Client: The target is a cyanobacterial HNH endonuclease: MTDETRQEIAKILEKELSLRKVIPARRKGQGFQSFSEFKRTIGSAGTGYAWHHIVGQTTSNLQKFGAPAIHHTGNIVKLEHGKNTIHQEITNFYNSIQPDLTGSDRMTVRQWVGTQSFEEQQDFGIRVIKVIGGTV
The starting design is an 86-residue minibinder: MSKDEENYKLALQIADEILEELEEEAERRGKKGDFAYYFTKKGQNELADLADKVVKKRLGDNPDMEEILEKVLQKIYDILLKLLNK

Predicted complex (target, then binder):
Amino acid sequence: MTDETRQEIAKILEKELSLRKVIPARRKGQGFQSFSEFKRTIGSAGTGYAWHHIVGQTTSNLQKFGAPAIHHTGNIVKLEHGKNTIHQEITNFYNSIQPDLTGSDRMTVRQWVGTQSFEEQQDFGIRVIKVIGGTV
Amino acid sequence: MSKDEENYKLALQIADEILEELEEEAERRGKKGDFAYYFTKKGQNELADLADKVVKKRLGDNPDMEEILEKVLQKIYDILLKLLNK
């Protein structure tokens, strides 16, 4: 993905959010006290895949929402594993500066979304996965 | 200490090591203080490759390697952003 393509993705996401009328409720599932407990119970993502948190497992999110909300089957999906994969492109997008989306040239997408509610972060995270080409 | 806390502390140590290495490389290239580079696709890929190498060297076959790598990159970008905004 080029820097220009990431800017286009940011504009698409901004437009989708500006038209959004309803924020979905939290996805159903089972929560765990740690990611290690999740992996012991649910298993590995399997060869060629990795587990990806829709609402990120940042320190702030763990403090605000608790581990069971973050390490939750409704908040974790399988994504293709490795270099130049959808997972890497999503990670790079979250670490980029996208003023067309956030309104700021002084924060990353990750910092910007991290100030929002769980449901808003979930909705945004699902949109990012879909736009970049992942399955939710 | 919980496993999540141990992994976070380890990620902080590794992030510091990588930032020191980035500073040394930038100085060798005469590009000291060029933090914006690491927000471009090329710079992000270079940093991810370096972080992957450092994490793999320190952790080997640790089952939490991918989680720790994610936390390392998050911390590095938090610091790089602060330096860029200075």
How does it sit?

Consultant: Mainly on its third and fourth helices. From the third, K41 meets the target's N-terminus, Q44 hydrogen-bonds to target R6 and N92, and D49 pairs with target K83. The fourth runs from target F35 and Q57 to I97, R106 and M107, and binder F39 also rests on I97. All structures and binding changes here are computed predictions, not observations.

Client: How would Q74F+L84M fare against the starting design?

Consultant: Likely on par, so neither is kept. In the fourth helix, F74 retains glutamine's contact with target R110 and adds Q57 and T58, while M84 loses leucine's faint touch on target I97. Packing by binder K41 and L81 also thins, perhaps offsetting the ring's gains.

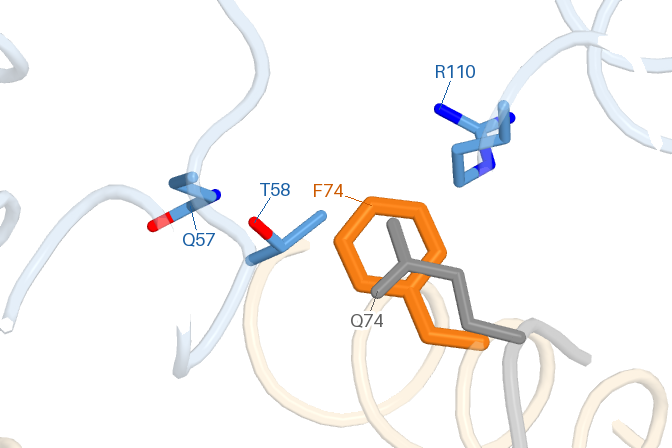
Q74F beside target Q57, T58 and R110, with the old side chain gray, the new one orange and target residues blue. These views use one predicted model apiece and draw its polar contacts as dashes; the discussion ignores those that don't recur across predictions.

Client: Does D78G tighten or loosen binding?

Consultant: The prediction is much looser, with no reliable placement, so it is dropped. D78 hydrogen-bonded to target Q111. Glycine cannot make that side-chain bond and may also destabilize the fourth helix.

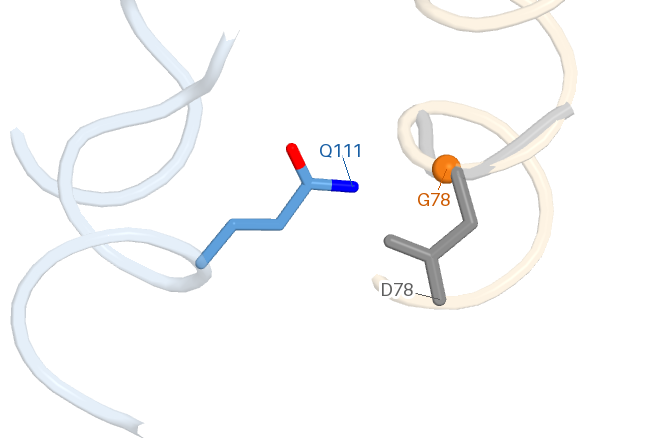
D78G overlaid on the earlier pose, near target Q111.

Client: Does L81I make a better binder?

Consultant: Yes, by prediction, and it becomes the best design so far. Isoleucine packs against target I97, R106 and M107 as leucine did, and its branching may fit that largely hydrophobic patch better. The bonds from binder E70 to target Q57 and binder D78 to target Q111 disappear, so neither looks essential.

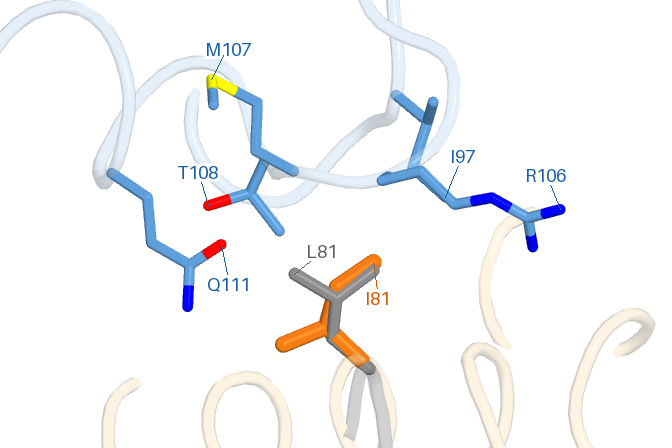
L81I among target I97, R106, M107, T108 and Q111.

Client: Does A48N+N85K improve the fit?

Consultant: Yes, predicted binding improves greatly, and both carry forward. In the third helix, A48 only grazed target Q88, whereas asparagine's amide hydrogen-bonds to target N92. Near the C-terminus, K85 gives up asparagine's bond to the backbone of target R106. Binder D4 also gains a bond to the backbone of target S36. Neither edit can be credited alone.

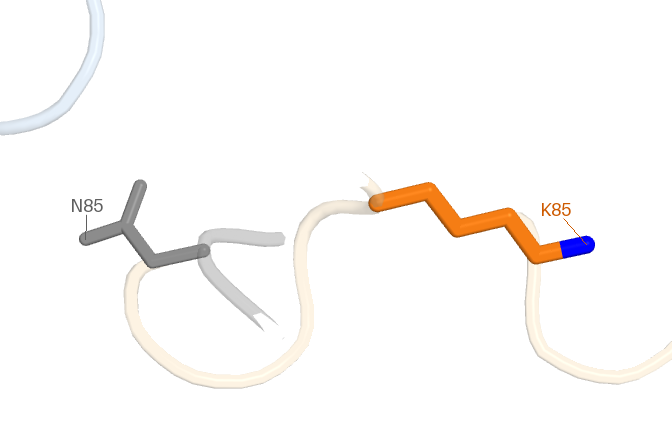
N85K with the old binder overlaid on the new pose, and no target residue close enough to draw.

Client: Does K71F make the binder less effective?

Consultant: No, it is predicted to be about equally effective, and K71 stays. The ring packs against target Q57, which lysine only brushed, but binder I81 loses its contact with target T108, among other shifts.

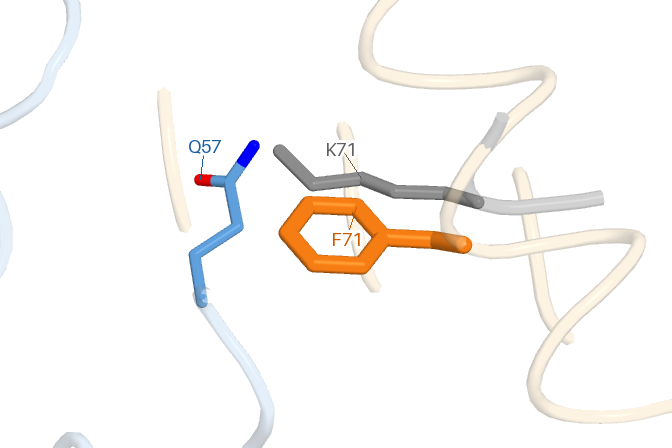
K71F beside target Q57.

Client: Is D64P+L73Y favourable?

Consultant: No, it is predicted to be unfavourable and is not kept. Proline removes the salt bridge between the binder's loop and target K39. In the fourth helix, Y73 packs on target T91, where leucine skimmed N95. The lost charge pair may outweigh that packing, though the edits aren't separated.

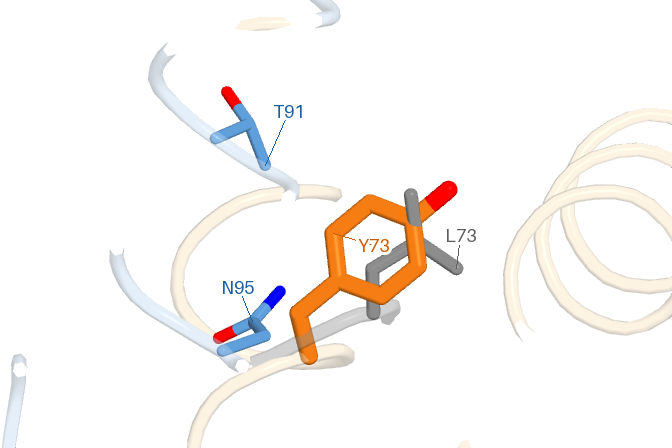
L73Y near target T91 and N95.

Client: How would D4H+T40A+K41T compare with the best design so far?

Consultant: Likely far worse, with no convincing pose. D4, in the first helix, bonded to target F35 and S36, and T40 lay lightly against target D3 and R6. K41 contacted target M1 and D3 and paired with E89. Both charged side chains go at once, so the cause is unresolved.

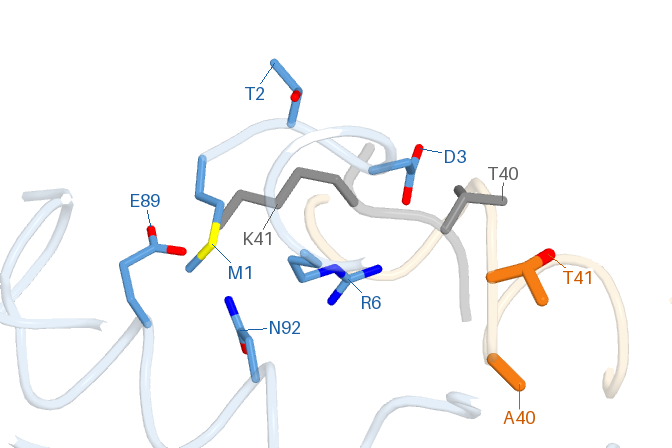
K41T and T40A overlaid on the earlier pose, near target M1, D3, R6 and E89.

Client: Is binding tighter or looser with K41R+E70Q?

Consultant: Seemingly neither in the model, so the lineage is unchanged. Arginine preserves lysine's contacts, including the salt bridge to target E89, and adds a bond to the backbone of target M1. Q70 settles against target H87, previously just in reach, and bonds to T91. These additions bring no evident gain.

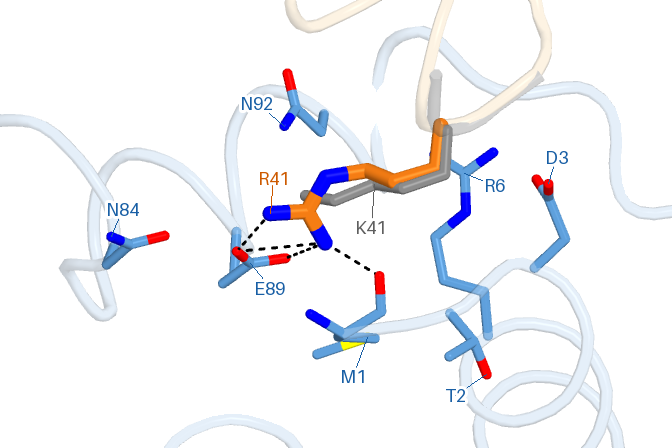
K41R near target M1, D3, R6 and E89.

Client: Does D4Q+Y8I+E67Q give a better binder?

Consultant: No, a much worse one by prediction, without a dependable pose. D4 had bonded to target F35 and S36, Y8 grazed target T59, and E67 lay on target F35 while pairing with K39. Removing two acids could weaken this edge of the interface, but no edit is isolated.

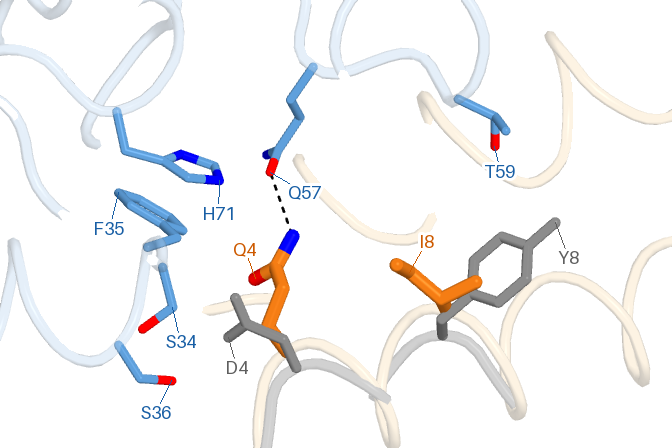
D4Q and Y8I near target F35, S36, Q57 and T59.

Client: Does Q44D+Q74E improve complementarity?

Consultant: No, predicted binding worsens sharply, and the placement becomes uncertain. Q44 linked target R6 to the backbone of N92, while Q74 rested on target R110. Aspartate is shorter and lacks glutamine's hydrogen-bond donor, so it probably cannot make that link.

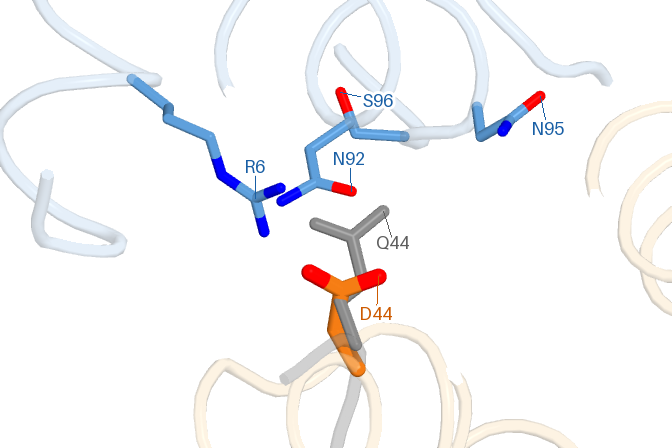
Q44D overlaid on the earlier pose, near target R6, N92 and N95.

Client: Does L73K+K86P reduce effectiveness?

Consultant: Yes, drastically in the prediction, with no trustworthy pose. L73 made only glancing contact with target N95, as did the terminal K86 with target R106, so the contacts don't explain it.

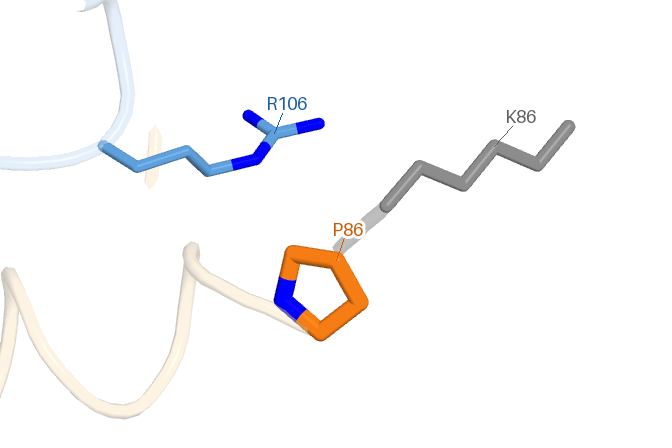
K86P overlaid on the earlier pose, near target R106.

Client: Is F39V+D64W+I81R a favourable change?

Consultant: No, it is predicted to be strongly unfavourable, and no clear pose emerges. Valine shrinks the side chain on target I97, tryptophan removes the charge facing target K39, and arginine brings a positive charge to the patch around target I97, R106 and M107. Any could contribute.

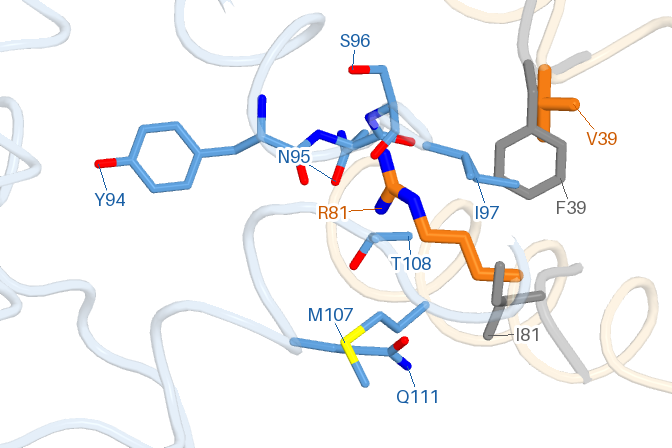
I81R and F39V overlaid on the earlier pose, near target I97, M107 and T108.

Client: How would Q44L fare?

Consultant: Likely far worse. Leucine packs on target N95 but cannot form glutamine's hydrogen bonds to target R6 and N92. Binder F39 also loses its bond to target R6, and binder K41 its bridge to target E89. Together with the mutant carrying Q44D, this suggests that both reach and an amide matter here.

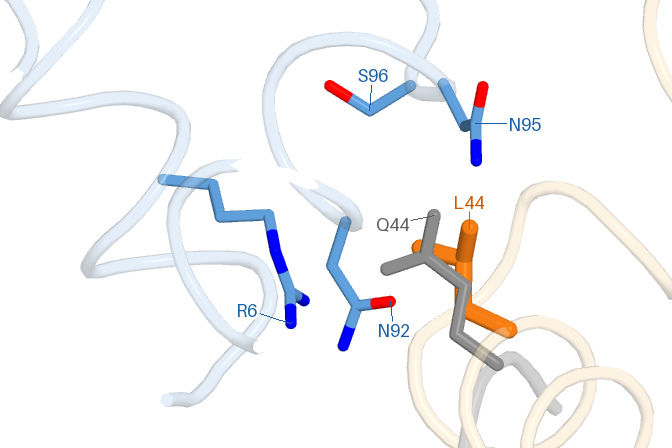
Q44L near target R6, N92 and N95.

Client: Does K41N tighten or loosen binding?

Consultant: Neither, by the look of the prediction, so lysine stays. Asparagine loses the salt bridge to target E89, but keeps the backbone bond to target D3 and bonds to the backbone of M1. Positive charge therefore seems optional here.

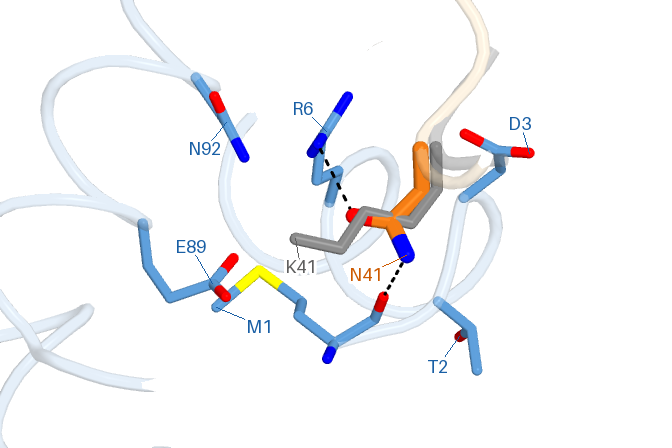
K41N near target M1, D3 and E89.

Client: Does N45Y+E67Q+Q74E make a better binder?

Consultant: Yes, by prediction, and it is now the best design so far. N45 scarcely reached target N92. Tyrosine extends from the third helix to pack on target Q88 and E89, with hydrogen bonds to E89 and the backbone of M1. Q67 stays on target F35 and swaps its salt bridge with K39 for a hydrogen bond, while E74 still packs on target R110.

Tyrosine is a plausible source of the gain, though it isn't isolated. E67Q and Q74E are tolerated here, which shifts suspicion onto their partners in the earlier mutants.

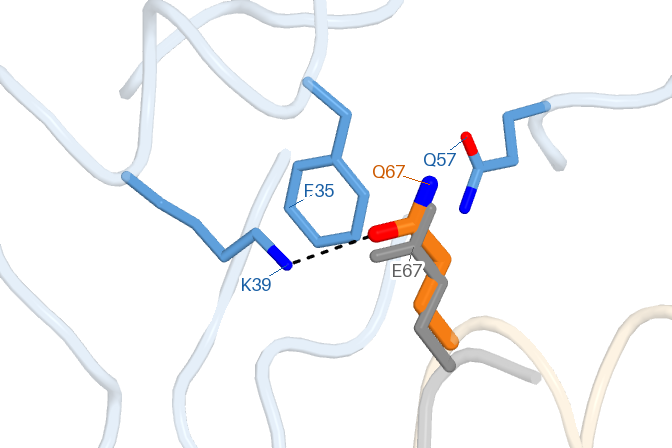
E67Q near target F35, K39 and Q57.

Client: Does F39L improve the fit?

Consultant: No, predicted binding is far worse, and the pose is no longer reliable. F39, in the second helix, packed on target I97 and bonded through its backbone to target R6. Leucine is also hydrophobic, so the ring's size or shape probably matters, whether for that contact or for the binder's own fold.

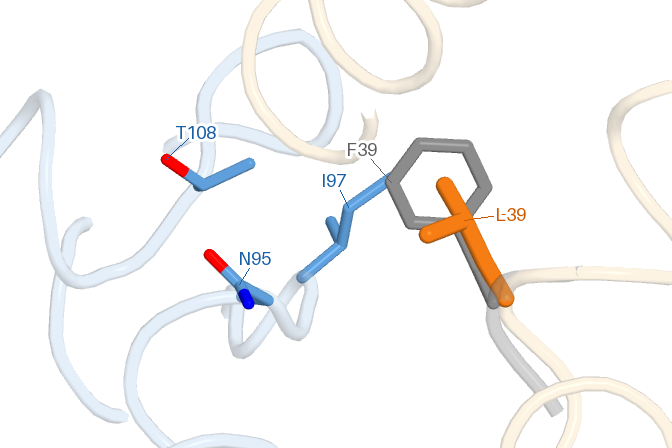
F39L overlaid on the earlier pose, near target N95, I97 and T108.

Client: Does E66D+K71F make it less effective?

Consultant: No, it is expected to be about as effective, and neither is adopted. In the fourth helix, position 66 trades packing on target A50 and H81 for a salt bridge with target K39. F71 still packs on target Q57 but loses lysine's bond to its backbone. The exchanges appear to balance.

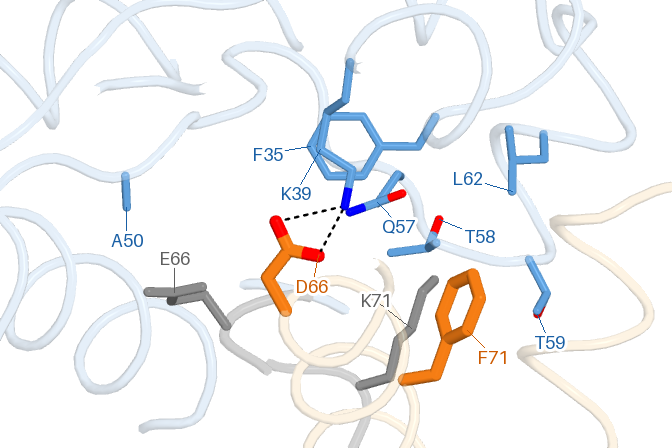
K71F and E66D near target K39, A50 and Q57.

Client: Is N48L+Y77S favourable?

Consultant: No, it is predicted to be very unfavourable, with no credible placement. Leucine cannot replace N48's hydrogen bonds to target Q88 and N92, and serine is probably too small to cover target N95 as Y77 did. Either loss could be responsible.

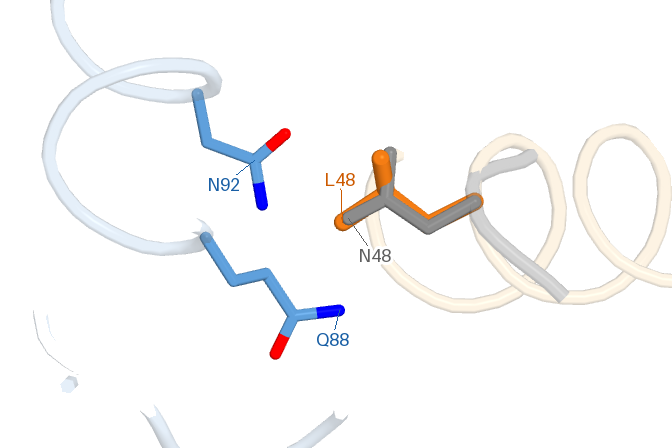
N48L overlaid on the earlier pose, near target Q88 and N92.

Client: Which design comes out best overall?

Consultant: The one carrying N45Y+A48N+E67Q+Q74E+L81I+N85K, which has a confidently modelled interface and is predicted to bind far better than the start.
Its sequence is: MSKDEENYKLALQIADEILEELEEEAERRGKKGDFAYYFTKKGQYELNDLADKVVKKRLGDNPDMEQILEKVLEKIYDILIKLLKK

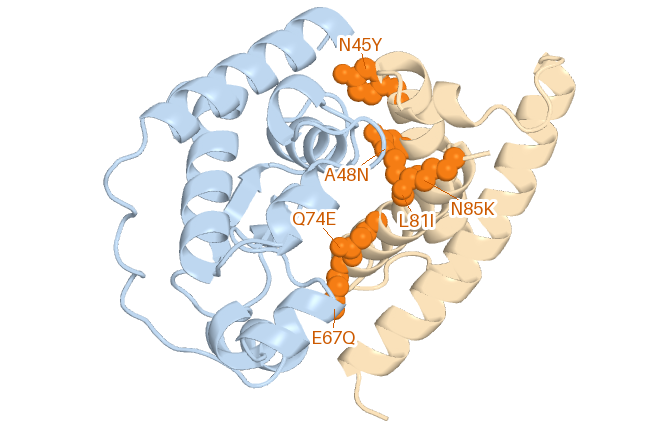
The final complex, with the target pale blue, the binder pale orange and side chains that differ from the start as orange spheres.

Client: What does this target want from a binder?

Consultant: The predictions favor glutamine at binder position 44, linking target R6 and N92, with phenylalanine at 39 and isoleucine at 81 against the patch around target I97. They also favor keeping D78, though perhaps more for helix stability than for its bond to target Q111.

From combined edits, they more tentatively favor tyrosine at 45 and asparagine at 48 along target Q88, E89 and N92, tyrosine at 77 over target N95, and aspartates at 4 and 64 facing target S36 and K39. Binder positions 41, 71 and 74 accept some variety.

They argue against leucine at 39 or 44 and glycine at 78, and less certainly against aspartate at 44 or arginine at 81. Extra contacts alone often bring no predicted gain.